# Side-chain swaps in a nanobody against an SMP-30/gluconolactonase/LRE family protein

The starting design is a 116-residue nanobody modelled against an SMP-30/gluconolactonase/LRE family protein from Planctomycetota, possibly one domain of it. All structures and outcomes here are computed rather than measured.

Target: MPNGLTLWPDGGTLVVADWEHPALQTFRVEADGGLKFQDRYYGPVQIPAGQDKPGSDGMTVDDIGRLFVATHAGLQMFDPTGRPCGAITKPQTKFLSNVKFGGPDFDTVYVTSSDRIYKRKLKTKGTPHFLRAAVAATK

Starting design: QVQLQESGGGLVQPGGSLRLSCAASGDISKYFTMGWYRQSPGKQRELVATINSRGSTSHVYSVKGRFTISRENAKNAWYLQMNSLKPEDTGVYYCHALYSPGNQSWGQGTQVTVSS

The two are predicted to dock like this:
Amino acid sequence: MPNGLTLWPDGGTLVVADWEHPALQTFRVEADGGLKFQDRYYGPVQIPAGQDKPGSDGMTVDDIGRLFVATHAGLQMFDPTGRPCGAITKPQTKFLSNVKFGGPDFDTVYVTSSDRIYKRKLKTKGTPHFLRAAVAATK
Amino acid sequence: QVQLQESGGGLVQPGGSLRLSCAASGDISKYFTMGWYRQSPGKQRELVATINSRGSTSHVYSVKGRFTISRENAKNAWYLQMNSLKPEDTGVYYCHALYSPGNQSWGQGTQVTVSS
């Protein structure tokens, strides 16, 4: 069940999430706007223990090429080469549906979770307790 | 696609420094992200640091404050200054240039060994 999608900043690569399957798919956007399946550039998202579906939904790509995917396991992140590189826990136990960067310095992440919108300044990108725990979990 | 070549690896004592260089065969000014990755024995290749087309950098937590990525577009090169080296920094270091998921290049790798 295709659900979330995002364009890479180059405008030539479309990433598609499937709510029921952990695989992410990439497509080349052709000059005429048509889509050709390219590959599975990204590793699959993780499914939390005790669940059978990843709940992959909204996605965004940051200014260095990391992909963020809203999932049942929180925001799962992939480095510019498509390898898993961490996760940020959900703001509440309900499902996570979308994610976008914003704010004056583009350092605030906004997430939608069920009936609420949460924000978090990522001034701690690369700072100890929050990012360190996520990186350690994915190694 | 450009071709990449690392240099500057070697053997160094803990607490020492090395500067890695990546030379590209062509213009890197429009590449979206340039980066350094490393592979330790028995582990998968992992991201170390990136620098984007606007000069914004990112470093993984384990190297933050010790390593610094930089670039020189005029020389088609980027660098990793590695200070306060630790034995766990031992591995093969690869440079990487990303234009898009379908257009990227890797270097051949340069060995870094941190050992007393």

Numbering is sequential along each chain and follows no antibody scheme. In the binder's first loop, CDR1, F32 rests on target W8, P9 and G65, while T33 hydrogen-bonds to the backbone of target I64. CDR2 meets target D63 and I64. From CDR3, L98 lies against target W8 and P80, and P101 and Q104 reach target Y41. Binder Y37, H96 and W106 gather around target T81.

## L to F at position 98

This swap is predicted to impair binding. In the starting design, binder L98 fits against target W8 and P80, but the mutant yields no reliable pose. A rigid ring may fit here less well than a branched chain. The starting design is kept.

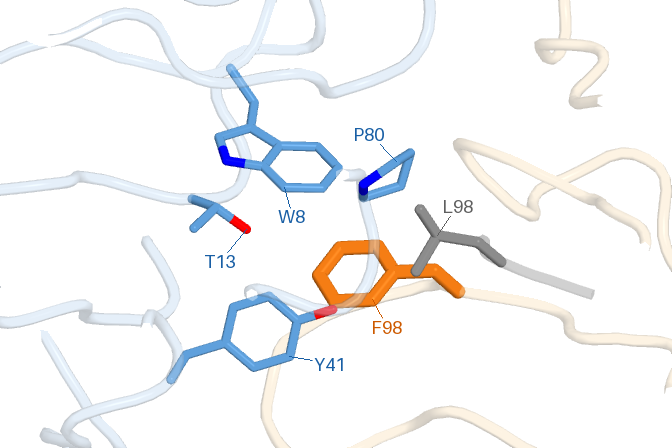
L to F at position 98 near target W8, Y41 and P80, with the old side chain gray, the new one orange and target residues blue. Each close-up shows one of several predicted models, with close polar atoms joined by dashes; the text counts only contacts that most of the models share.

## S to R at position 56

Modelled with the target, this mutant seems a stronger binder. In CDR2, S56 only grazes target D63. The longer, positively charged arginine forms a salt bridge with D63, lies against target K125 and hydrogen-bonds to target T124. Reach and complementary charge probably explain the gain, and the mutant becomes the best design so far.

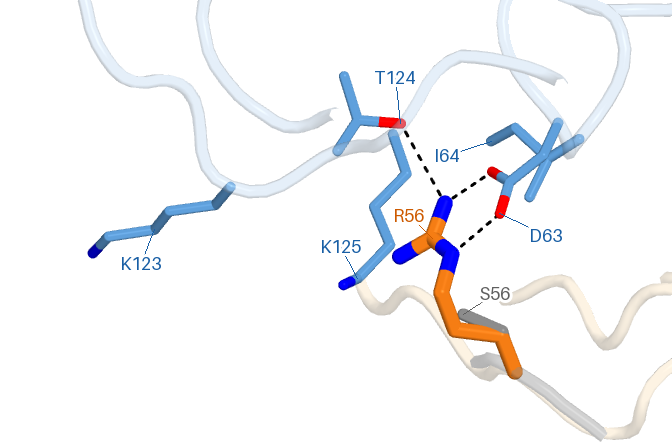
S to R at position 56 near target D63, T124 and K125, with the old binder laid onto the new pose.

## T to Q at position 33, R to K at position 56

The expectation is that these swaps greatly weaken binding. No dependable pose emerges. Glutamine may be too long to reproduce binder T33's bond to the target I64 backbone, and lysine keeps arginine's charge but offers fewer hydrogen bonds. Either could be responsible, and neither is kept.

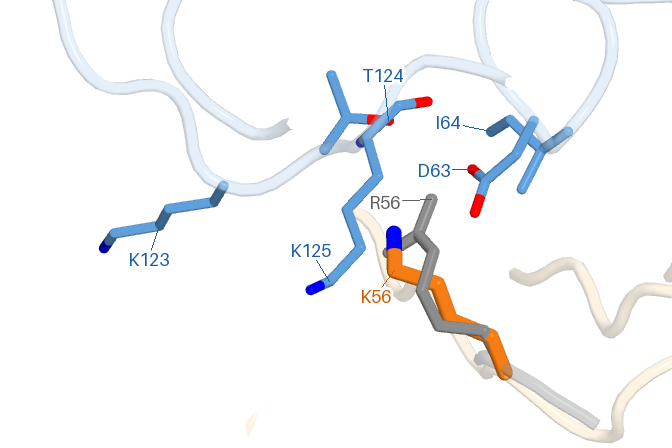
R to K at position 56 near target D63 and T124, with the mutant laid onto the earlier pose.

## L to W at position 98, S to T at position 100, G to S at position 102

Predicted affinity falls far below that of the best design so far, and the mutant's placement is uncertain. Binder S100 and G102 have little contact to lose, whereas L98 sits against target W8 and P80. Tryptophan's bulk is a plausible cause, though it is not tested alone.

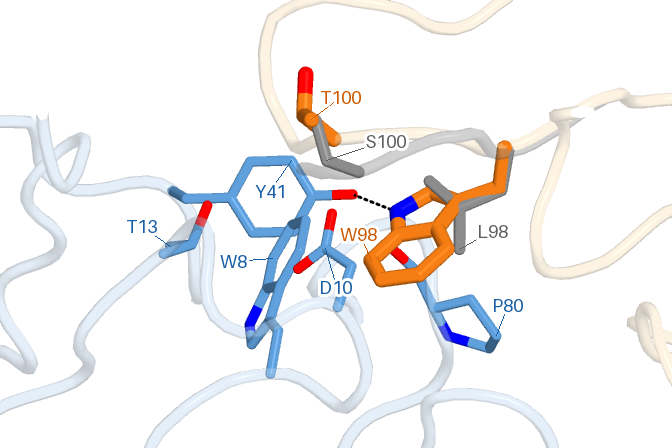
L to W at position 98 and S to T at position 100 near target W8, D10 and P80.

## S to E at position 58, G to P at position 102

Together, these swaps are predicted to improve binding. Binder S58 and G102 hardly reach the target. E58 now forms a salt bridge with target R66 and a hydrogen bond with target T124, despite the like charges of nearby D62 and D63. P102 rests on target Q38 and may stiffen CDR3, where S100 and P101 gain hydrogen bonds to target D10 and T13, respectively. Both swaps are carried forward.

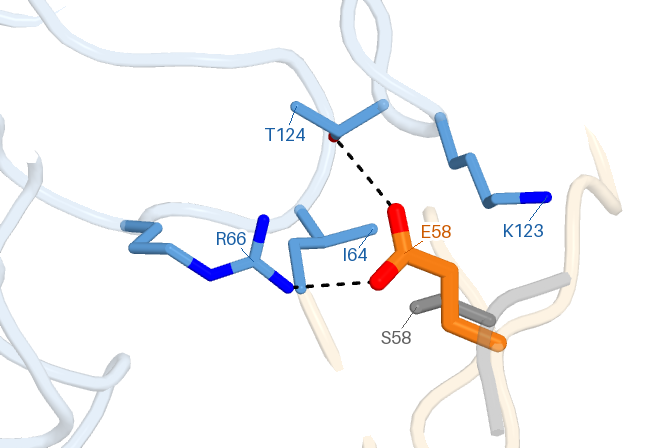
S to E at position 58 near target I64, R66 and T124.

## K to N at position 30, Y to I at position 31, Y to F at position 99

In the model, this mutant appears to bind more strongly, and it becomes the best design so far. Direct contacts do not explain why: binder positions 30 and 31 make no lasting contact before or after, and position 99 merely brushes target W8 instead of D10.

The effect may be indirect, since the binder shifts. Its F32 gains target D10, L98 gains Y41 and P101 gains R28, although P101 loses its hold on W8 and T13, and E58 leaves I64.

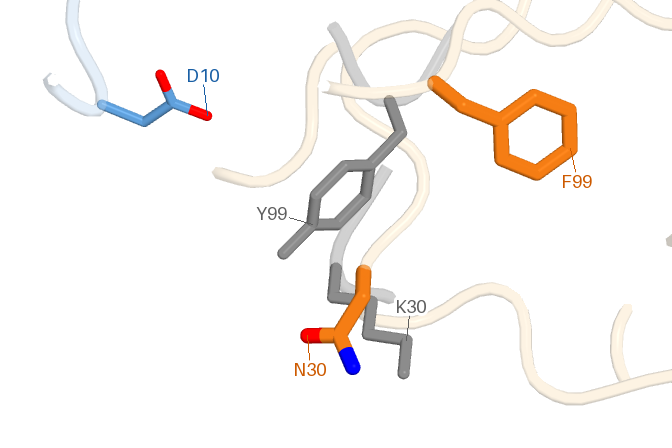
Y to F at position 99 and K to N at position 30, with target D10.

## F to W at position 32, S to T at position 100, P to L at position 102

These swaps are expected to weaken binding. Binder W32 adds a hydrogen bond to the target D63 backbone but loses D10, and T100 lacks serine's hydrogen bond to D10. Unlike proline, L102 misses target W8 and Y41. The binder moves, suggesting that these larger side chains disturb the fit.

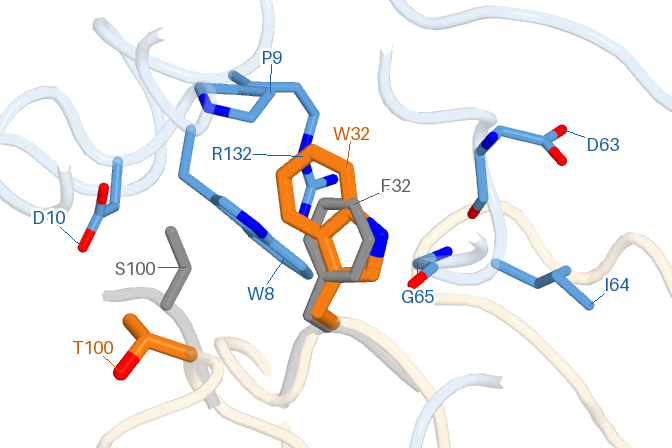
F to W at position 32 and S to T at position 100 near target W8, D10 and D63, with the old binder laid onto the new pose.

## T to A at position 33, E to T at position 58

Computed affinity drops relative to the best design so far. Binder A33 still touches target I64 but has no hydroxyl to bond with its backbone. The short, neutral T58 gives up the salt bridge to target R66. Either loss could account for the result.

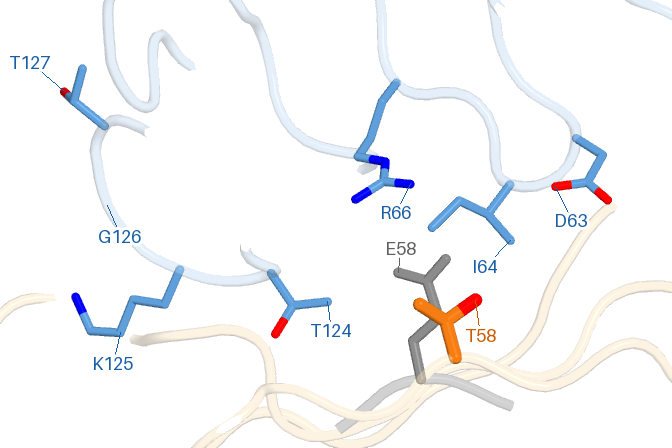
E to T at position 58 near target D63, I64 and R66.

## E to S at position 58, P to G at position 102

Restoring these two original residues is predicted to impair binding. Binder S58 only skims target R66, and G102, having no side chain, loses proline's contacts with target W8, T13, T26 and Y41. The binder shifts, and the result supports the value of E58 and P102 as a pair.

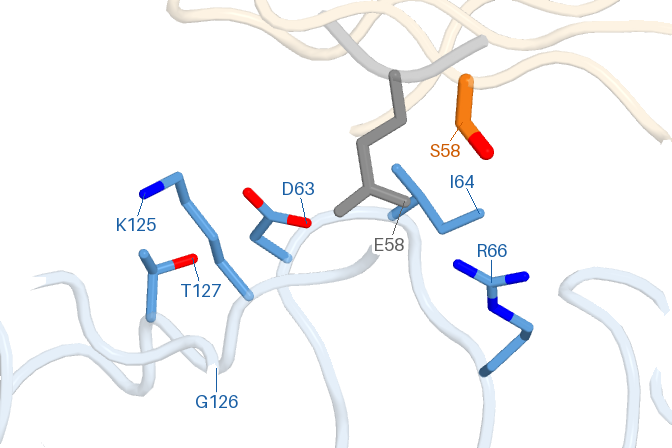
E to S at position 58 near target D63 and R66.

## N to R at position 52, E to L at position 58

This mutant is modelled as a much weaker binder. Binder N52 hydrogen-bonds to both the backbone and side chain of target D63, while arginine keeps only the backbone bond. L58 trades the salt bridge to target R66 for contact with I64, and binder T33 loses its backbone bond. Arginine near an acid evidently does not guarantee a salt bridge.

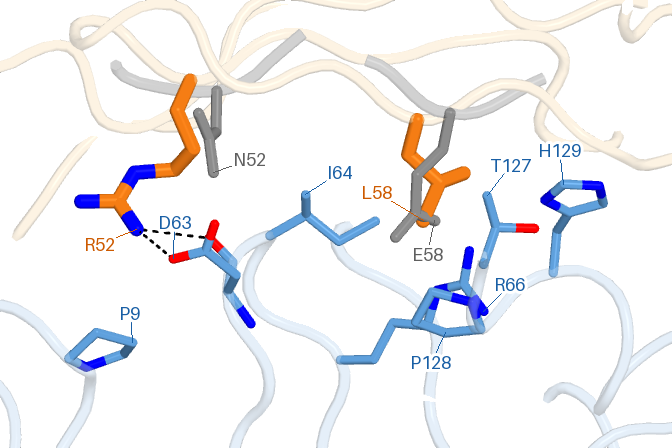
E to L at position 58 and N to R at position 52 near target D63, I64 and R66.

## F to Y at position 32, Q to L at position 104

Binding is expected to weaken sharply. Binder Y32 gains a hydrogen bond to the target D62 backbone but leaves P9. L104 still lies against target Y41 and T81, yet cannot replace glutamine's bond to the T81 backbone. The binder shifts and its T33 loses the bond to target I64, so the new bond may come at the cost of established ones.

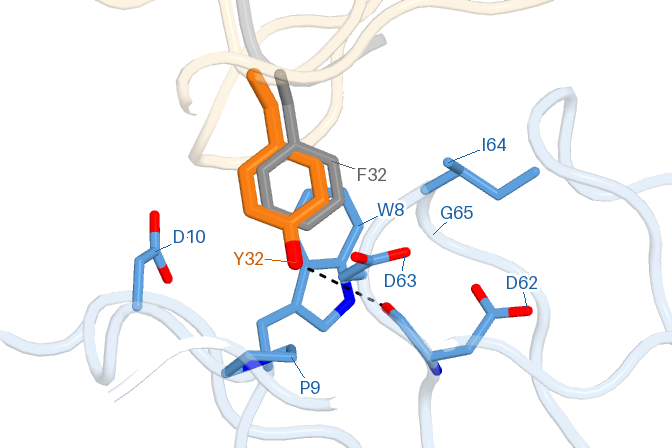
F to Y at position 32 near target W8, P9 and D62.

## E to S at position 58, P to G at position 102, N to D at position 103

Predicted affinity is lower than in the best design so far. Again the binder shifts, losing the salt bridge to target R66 and proline's packing. Binder N103 barely reaches target Y41 and D103 makes no stable contact, so the added charge offers no visible compensation.

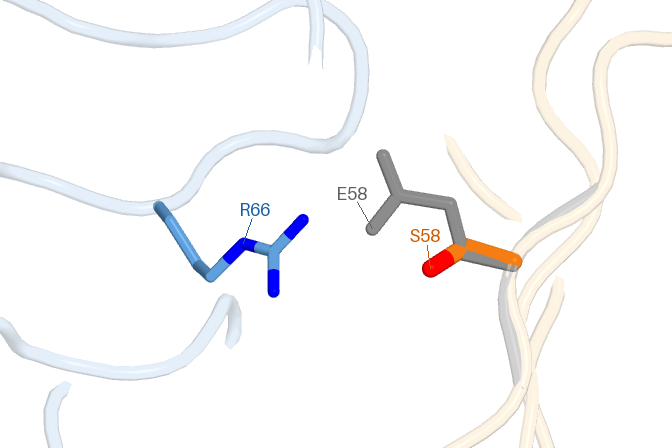
E to S at position 58 beside target R66, with the old binder laid onto the new pose.

## L to S at position 98

On its own, this swap is predicted to impair binding. Binder L98 spans target W8, Y41 and P80, whereas the small, polar serine only brushes P80 and the binder moves. With phenylalanine also faring worse earlier, this site seems to want a nonpolar side chain of leucine's size and shape.

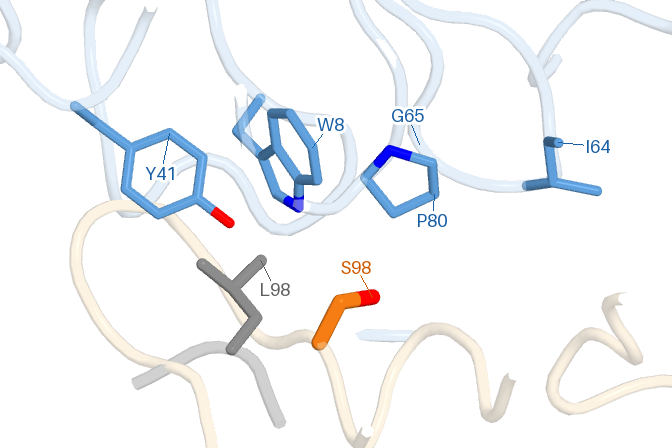
L to S at position 98 near target W8, Y41 and P80.

## F to S at position 32

The modelled mutant appears to bind more weakly. Binder F32 covers target W8, P9, D10, D63 and I64, but serine retains only a glancing contact with W8, and the binder shifts. This single swap suggests that the ring's broad surface helps seat CDR1.

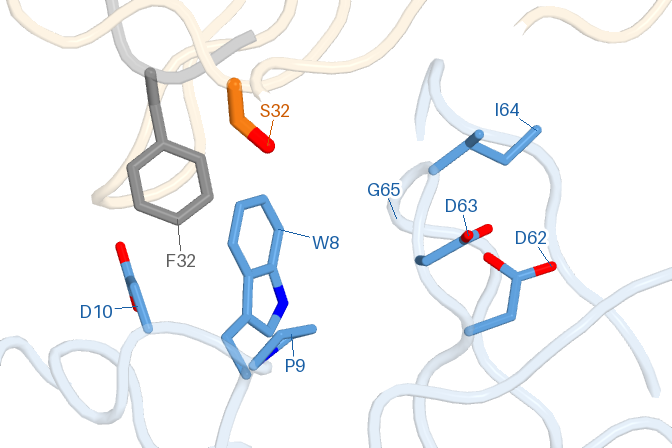
F to S at position 32 near target W8, P9, D63 and I64.

## F to Y at position 32, E to Y at position 58, P to N at position 102

These swaps are expected to weaken binding greatly. Binder Y32 hydrogen-bonds to target T127 and the D62 backbone, but Y58 rests on target I64 and R66 without a salt bridge, and N102 scarcely touches the target. In the shifted pose, binder L98 also loses target Y41. The new bonds apparently cannot offset these losses.

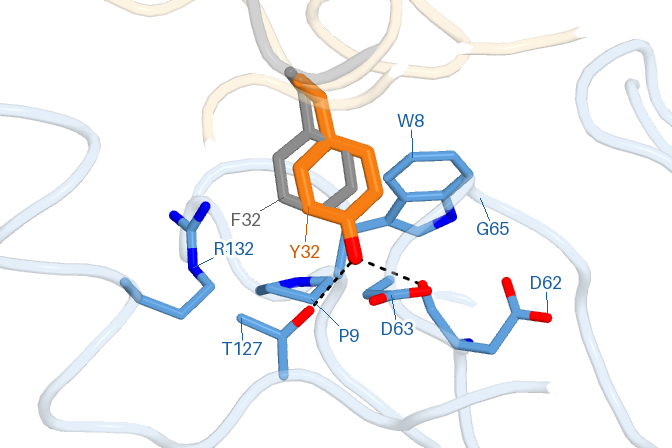
F to Y at position 32 near target W8, D62 and T127, with the old binder laid onto the new pose.

## E to A at position 58, P to G at position 102

Computed affinity declines against the best design so far. Binder A58 and G102 only graze target I64 and Q38, respectively. Alanine removes the like-charge clash with target D63, but that relief seems too small to repay the lost salt bridge and proline contacts.

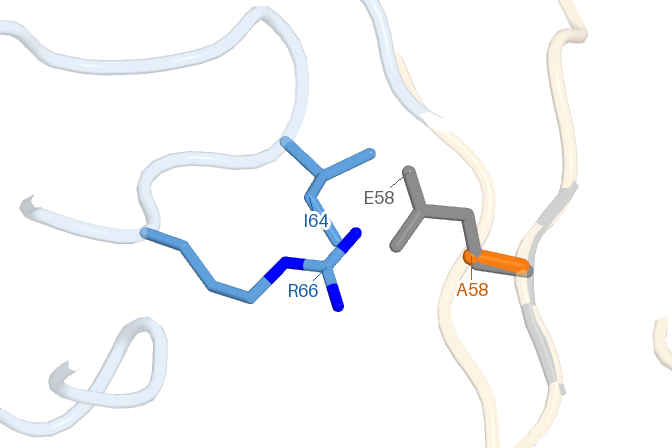
E to A at position 58 near target I64 and R66, with the old binder laid onto the new pose.

## S to M at position 100, P to Y at position 101

This pair is predicted to impair binding. Binder M100 touches target D10 but loses serine's hydrogen bond to it and its contact with W8. Y101 keeps target R28 but loses Q38, and the binder shifts. Compact residues may suit this stretch of CDR3 better.

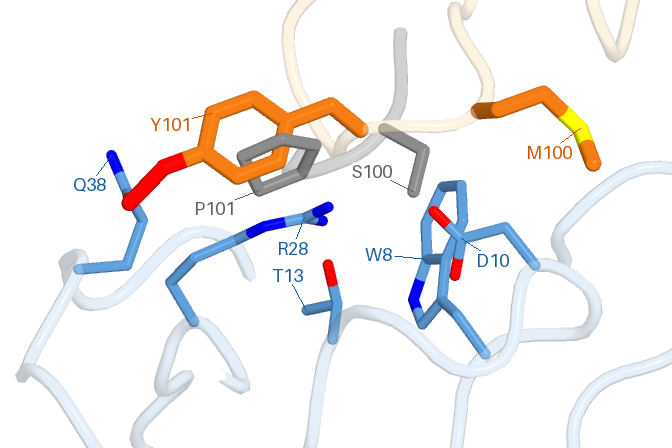
P to Y at position 101 and S to M at position 100 near target D10, R28 and Q38.

## T to G at position 33

In the model, this mutant seems a weaker binder. Glycine loses both threonine's packing on target I64 and its bond to that residue's backbone. The binder shifts, and a new hydrogen bond from its S100 to target T13 apparently does not compensate.

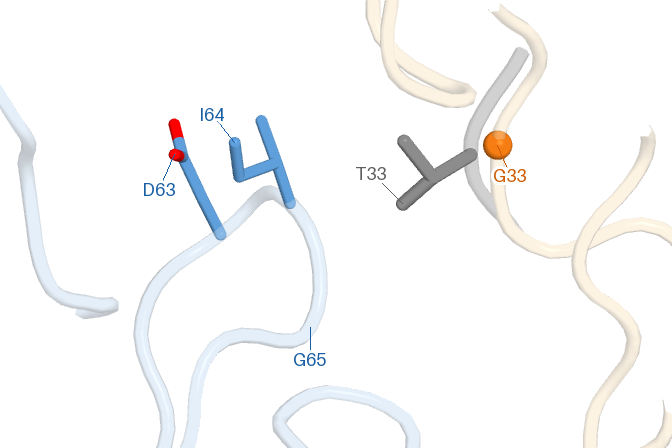
T to G at position 33 near target D63, I64 and G65.

## What the predictions favor

The best design overall carries six swaps, giving N30, I31, R56, E58, F99 and P102. It is predicted to bind far better than the starting design, although its modelled interface is only moderately certain.

Final design: QVQLQESGGGLVQPGGSLRLSCAASGDISNIFTMGWYRQSPGKQRELVATINSRGRTEHVYSVKGRFTISRENAKNAWYLQMNSLKPEDTGVYYCHALFSPPNQSWGQGTQVTVSS

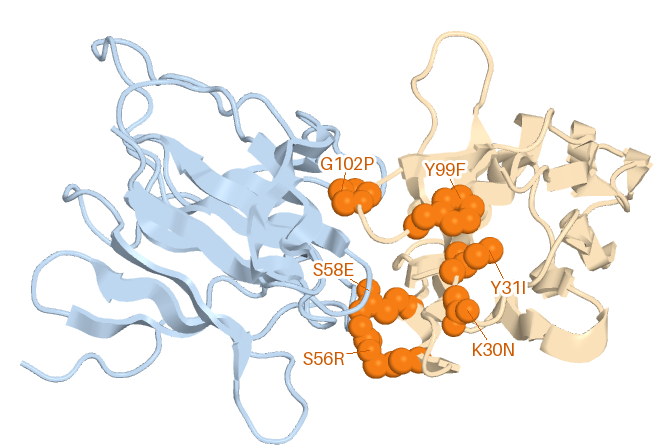
The final complex, with the target pale blue, the binder pale orange and side chains that differ from the start as orange spheres.

Around target W8, the predictions favor closely fitted nonpolar side chains: phenylalanine at binder position 32 and leucine at 98. Along the target's D63 to R66 stretch, they favor well-placed polar groups: T33 for the I64 backbone, N52 and R56 for D63, and E58 for R66. In CDR3, they favor compact S100, P101 and P102, with Q104 bonding to the target T81 backbone. The evidence is clearest at binder positions 32, 33, 56 and 98, each of which is changed alone; the rest comes from combined swaps.

The predictions argue against aromatic rings at binder position 98, serine at 32 or 98, and loss of threonine at 33. Mutants that enlarge F32 or remove the charge at 58 also fare worse, even when they gain hydrogen bonds elsewhere.